Researcher: The target is an AraC family transcriptional regulator from Draconibacterium orientale, possibly just one domain. Its site is mostly helical, with nonpolar and aromatic side chains among charged ones.

Target sequence: MITNYQRNISLDEVAQYIGMNRSSFCSFYKREKGKTFFTDLNEYRVDCSCMMLRETNIPIADICFAVGFNDVPHFNRTFKKIKGQSPINYRNNSCK

Starting 65-residue minibinder: SGRERLKAAQVFFLKAYRENAQRYFSRIVREAEATGDEKAIKRAKEARELSYKNMTETIEEVINQ

How do they meet?

Modeller: Binder helix 1 runs from target F28 past Y44 to D62, while helix 2 lies against target Y44, M51 and I58. All structures and outcomes here are computed, with no experiment to confirm them.

Researcher: What do G2N and A16L do in helix 1?

Modeller: The predicted effect is neutral, so neither swap stays. Binder N2 adds packing on target F28 and a hydrogen bond to E32, while binder L16 meets target I9 as alanine does. Extra contacts need not improve a design.

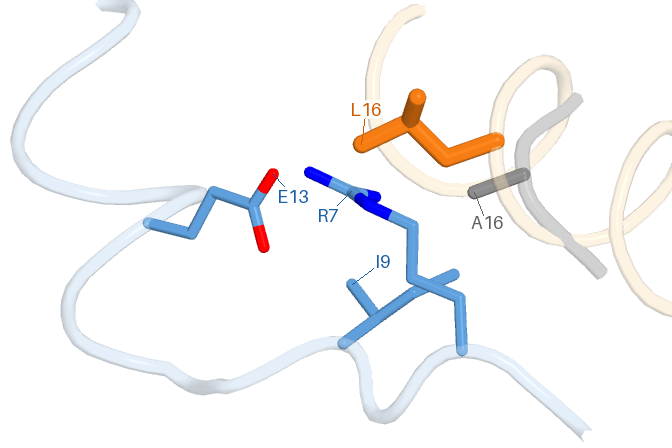
Binder A16L beside target R7, I9 and E13, with the old side chain gray, the new orange and target residues blue. The close-ups each come from a single predicted structure, whose polar contacts are dashed; only those that persist from model to model count as bonds in the text.

Researcher: And N20Q with L50R?

Modeller: The mutant ranks about level and is set aside. Binder position 20 trades a hydrogen bond to target R7's backbone for one to A66's. In helix 2, binder R50 adds a salt bridge to target E55, without net benefit for the pair.

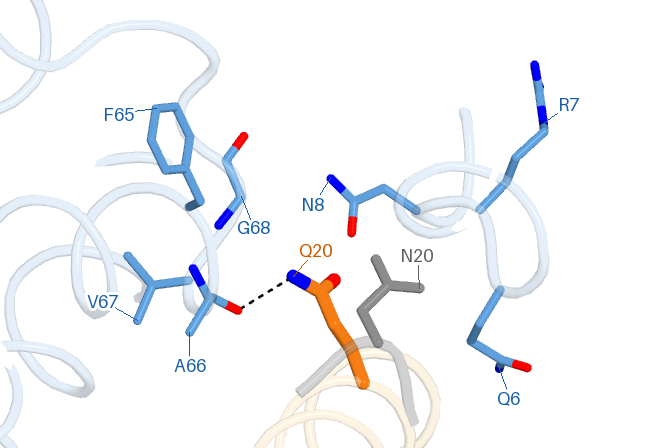
Binder N20Q with target Q6, R7 and A66.

Researcher: What about F12K and Y24E?

Modeller: They rank lower, with no reliable placement of the binder. Originally, binder F12 rests on target V14 and Y17, and binder Y24 hydrogen-bonds to target D62. Losing both rings, or putting one acid beside another, may be responsible.

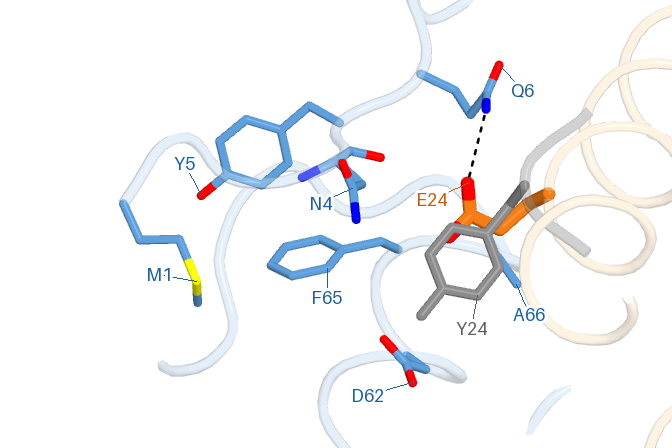
Binder Y24E with target Y5, D62 and A66.

Researcher: How do R5E and R23F fare?

Modeller: The calculation disfavors them and leaves the pose uncertain. Binder R5 donates a hydrogen bond to target I18's backbone, which a glutamate side chain cannot replace. Binder R23 only grazes target Y5 and R7, but either swap could contribute.

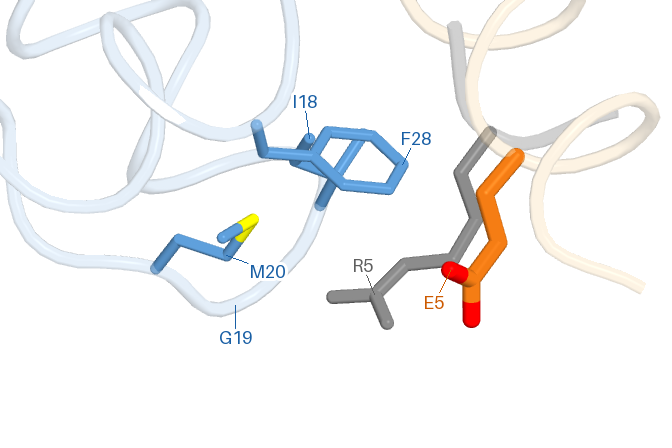
Binder R5E with target I18, M20 and F28.

Researcher: What happens with L14R and T58R?

Modeller: The predicted effect is strongly positive, and this becomes the working design. Both positions, one on each helix, still touch target Y44. Binder R14 adds a hydrogen bond to it through its own backbone, and binder R58 reaches target D47, bonding to that residue's backbone. Long arginines plausibly suit an aromatic ring with an acid nearby, though the two swaps share the credit.

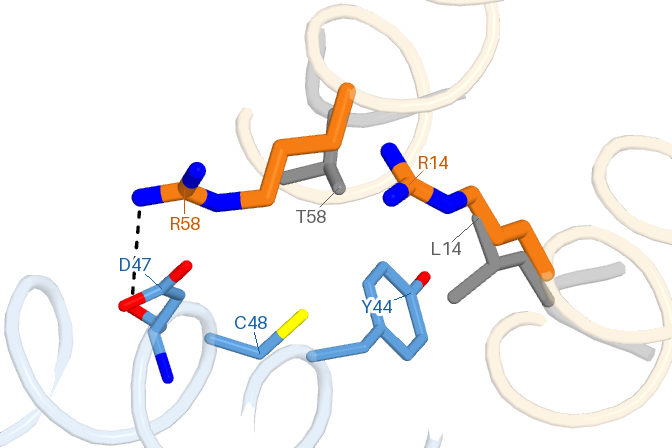
Binder T58R and L14R with target Y44, D47 and C48.

Researcher: From there, F12G and R14L?

Modeller: The mutant ranks far lower and has no dependable pose. Glycine removes the ring covering target V14 and Y17 and may loosen helix 1, while leucine undoes the arginine beside target Y44.

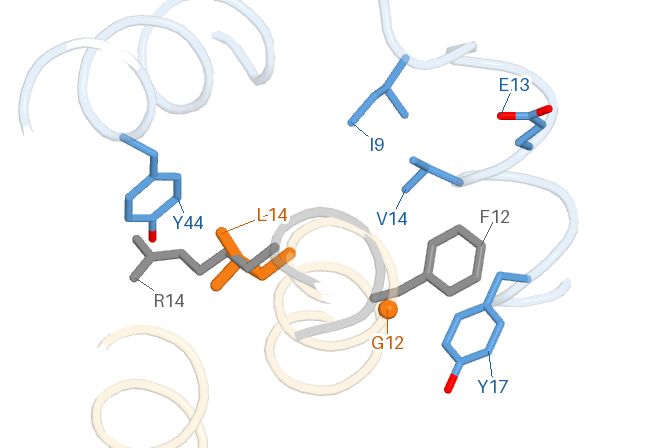
Binder F12G and R14L with target V14, Y17 and Y44.

Researcher: And F12I with R43N?

Modeller: The predicted effect is negative. Binder I12 keeps target Y17 but loses V14. In helix 2, binder N43 only brushes target I58, whereas arginine lies against N57 and I58. Both replacements may be too short.

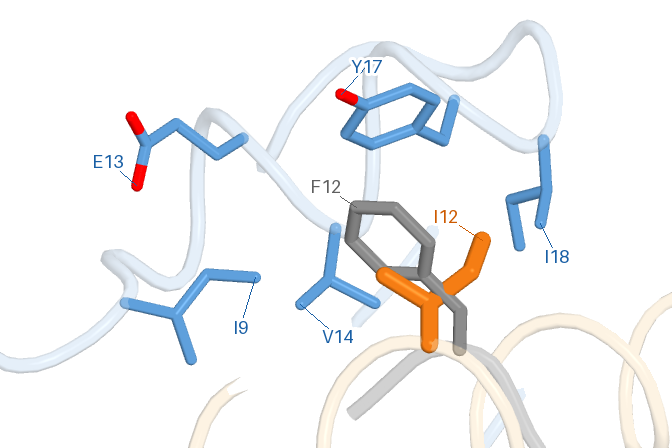
Binder F12I with target V14 and Y17.

Researcher: What do L6F and A21T give?

Modeller: They are disfavored by the calculation. Binder F6 adds target F28 to leucine's contacts with Y29, E32 and K33, and binder T21 gains a hydrogen bond to target A66's backbone. These gains do not explain the decline.

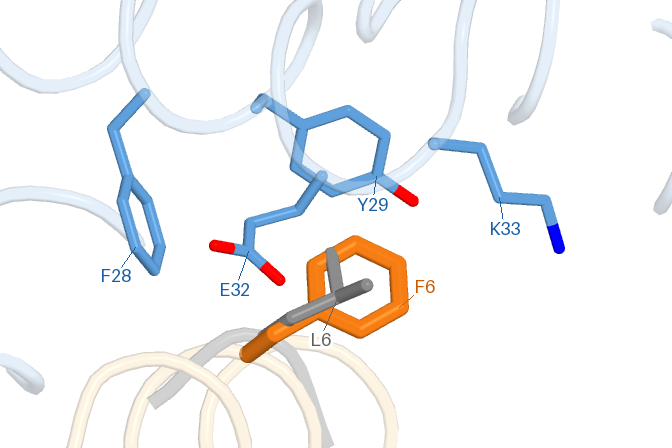
Binder L6F with target F28, Y29, E32 and K33.

Researcher: How about R5Y and R43M?

Modeller: That pair ranks much lower, and its placement is unresolved. It removes the arginine bonded to target I18's backbone and the one against target N57 and I58. Arginine's reach and polar tip may matter at either spot.

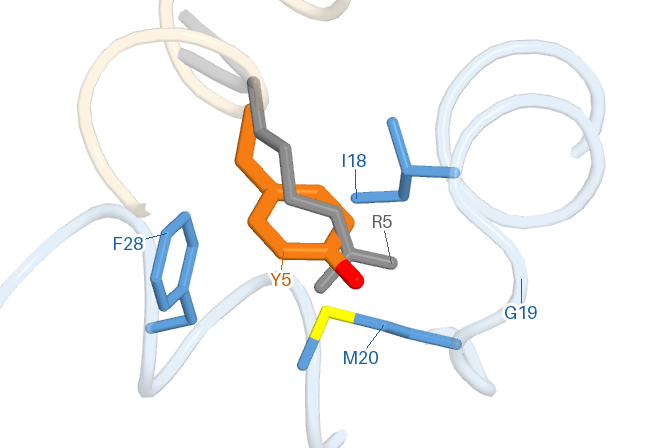
Binder R5Y with target I18, M20 and F28.

Researcher: F13L together with R14N?

Modeller: The predicted effect is strongly negative, with no trustworthy pose. In the working design, binder F13 sits among target F37, L41 and Y44, and binder R14 also meets Y44. Shortening both probably leaves this patch poorly covered.

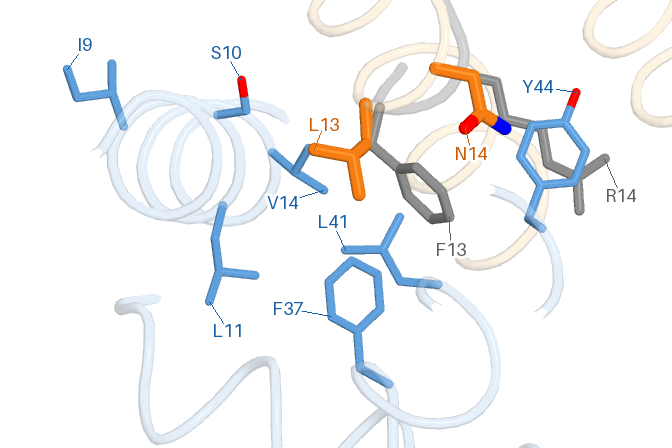
Binder F13L and R14N with target F37, L41 and Y44.

Researcher: What of E19D and F25M?

Modeller: The calculation favors them, and both join the working design. Binder position 19 has no lasting target contact either way. Binder M25 keeps target M52 and exchanges A66 for I58, so a flexible chain may fit this nonpolar patch better. Elsewhere, binder N20 gains a bond to target R7's backbone and binder R43 loses its packing. Neither swap is tested alone.

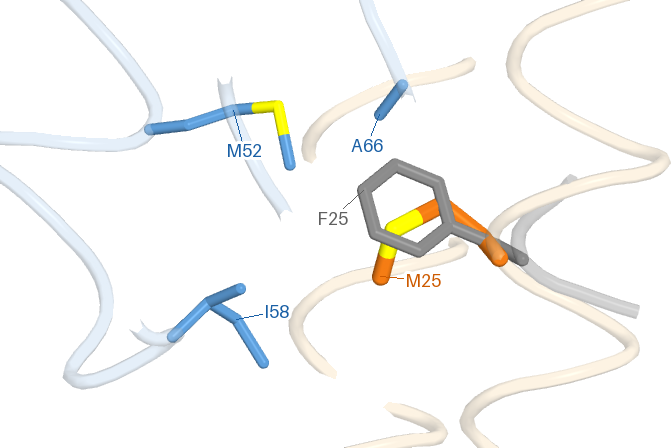
Binder F25M with target M52, I58 and A66.

Researcher: And A16M with R43E?

Modeller: The ranking is essentially unchanged, so the working design stands. Binder position 16 shifts from target I9 to E13, and position 43 only skims target N57 with either charge.

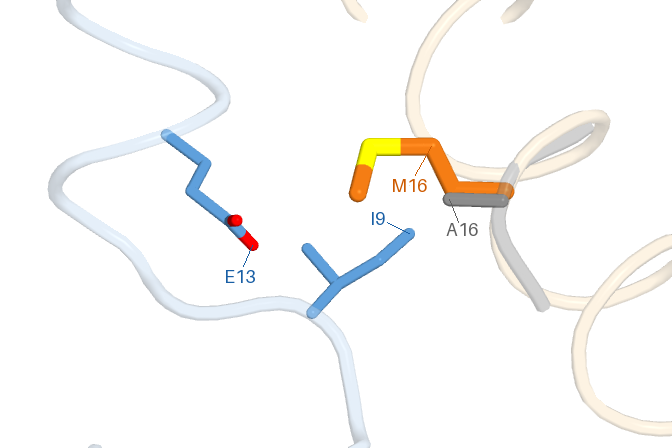
Binder A16M with target I9 and E13.

Researcher: What follows from R14L and R23K?

Modeller: The mutant is heavily disfavored. Binder L14 still touches target Y44 but loses the backbone hydrogen bond. Binder F13 also leaves that tyrosine, and binder Q10 loses its bond to target D40. Since binder position 23 makes no consistent contact before or after, R14L is the likelier cause, perhaps by altering how helix 1 sits.

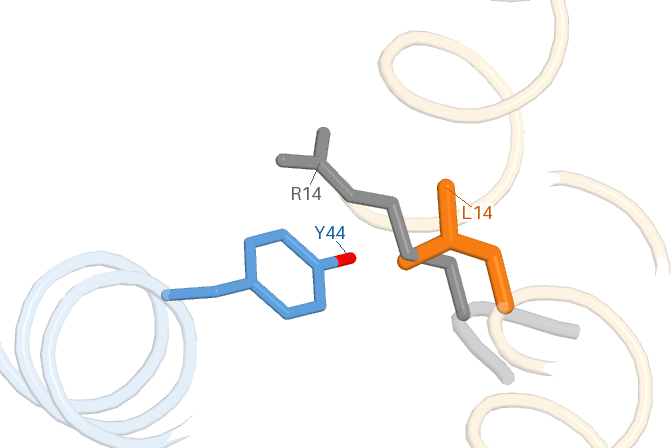
Binder R14L with target Y44.

Researcher: How do F12Y and L50R compare?

Modeller: They rank lower. Binder Y12 gains a hydrogen bond to target E13 but loses I9. Binder R50 bonds to target E55's backbone, giving up leucine's packing on M51 and E55. The polar gains may not repay the lost packing.

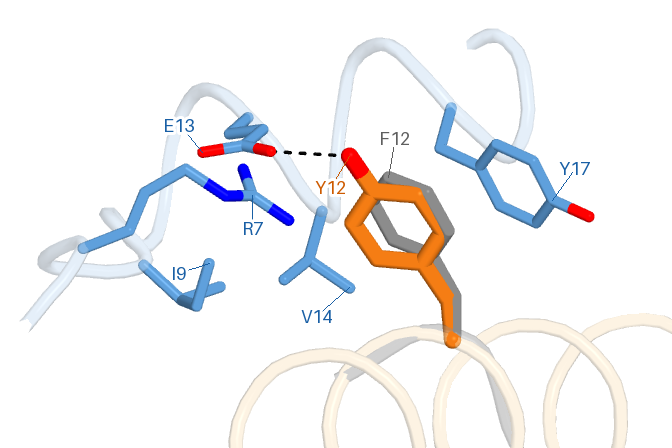
Binder F12Y with target I9, E13, V14 and Y17.

Researcher: And R14V with A47H?

Modeller: The predicted effect is large and negative. Binder V14 touches target Y44 without the hydrogen bond, and binder Q10 again loses its bond to target D40. Binder H47 retains target I58 but drops alanine's contact with T56, which may also cost something.

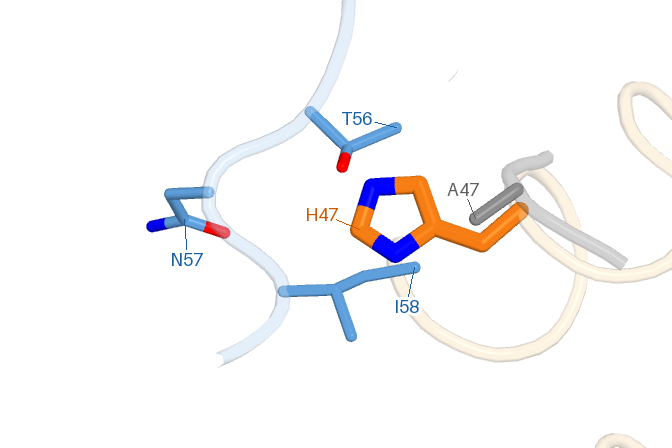
Binder A47H with target T56, N57 and I58.

Researcher: What about R14M and Y17R?

Modeller: They rank far lower, with no pose firm enough to read. Besides replacing binder R14, the mutant removes binder Y17, which contacts target N8, I9, L41 and G68 and hydrogen-bonds to R45. An arginine there might repel target R45.

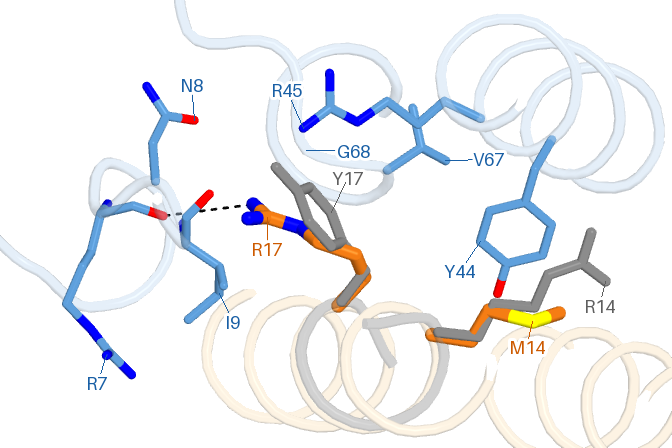
Binder Y17R and R14M with target I9, Y44, R45 and G68.

Researcher: Which design comes out best overall?

Modeller: The one carrying L14R, T58R, E19D and F25M, which ranks far higher than the start and has a confidently predicted interface.

Its sequence: SGRERLKAAQVFFRKAYRDNAQRYMSRIVREAEATGDEKAIKRAKEARELSYKNMTERIEEVINQ

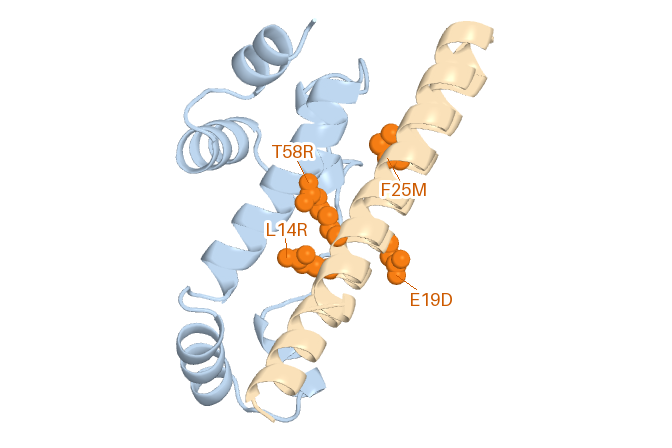
The final complex, with the target pale blue, the binder pale orange and side chains that differ from the start as orange spheres.

Researcher: So what does this target want from a binder?

Modeller: The predictions favor arginines at binder positions 14 and 58, around target Y44. Every mutant replacing R14 ranks far lower, although each carries a second swap. They also favor keeping the binder's aromatics: F12 against target I9, V14 and Y17; F13 against target F37, L41 and Y44; and tyrosines at 17 and 24, bonding to target R45 and D62.

Toward the ends of the site, the favored design has binder R5 at target I18's backbone, and nonpolar binder M25, A47 and L50 along the target stretch from M51 to I58. Binder position 16 appears tolerant of larger nonpolar residues.

The paired swaps argue against shrinking or charging those aromatics, replacing binder R5 or R14, and trading nonpolar packing for an extra hydrogen bond.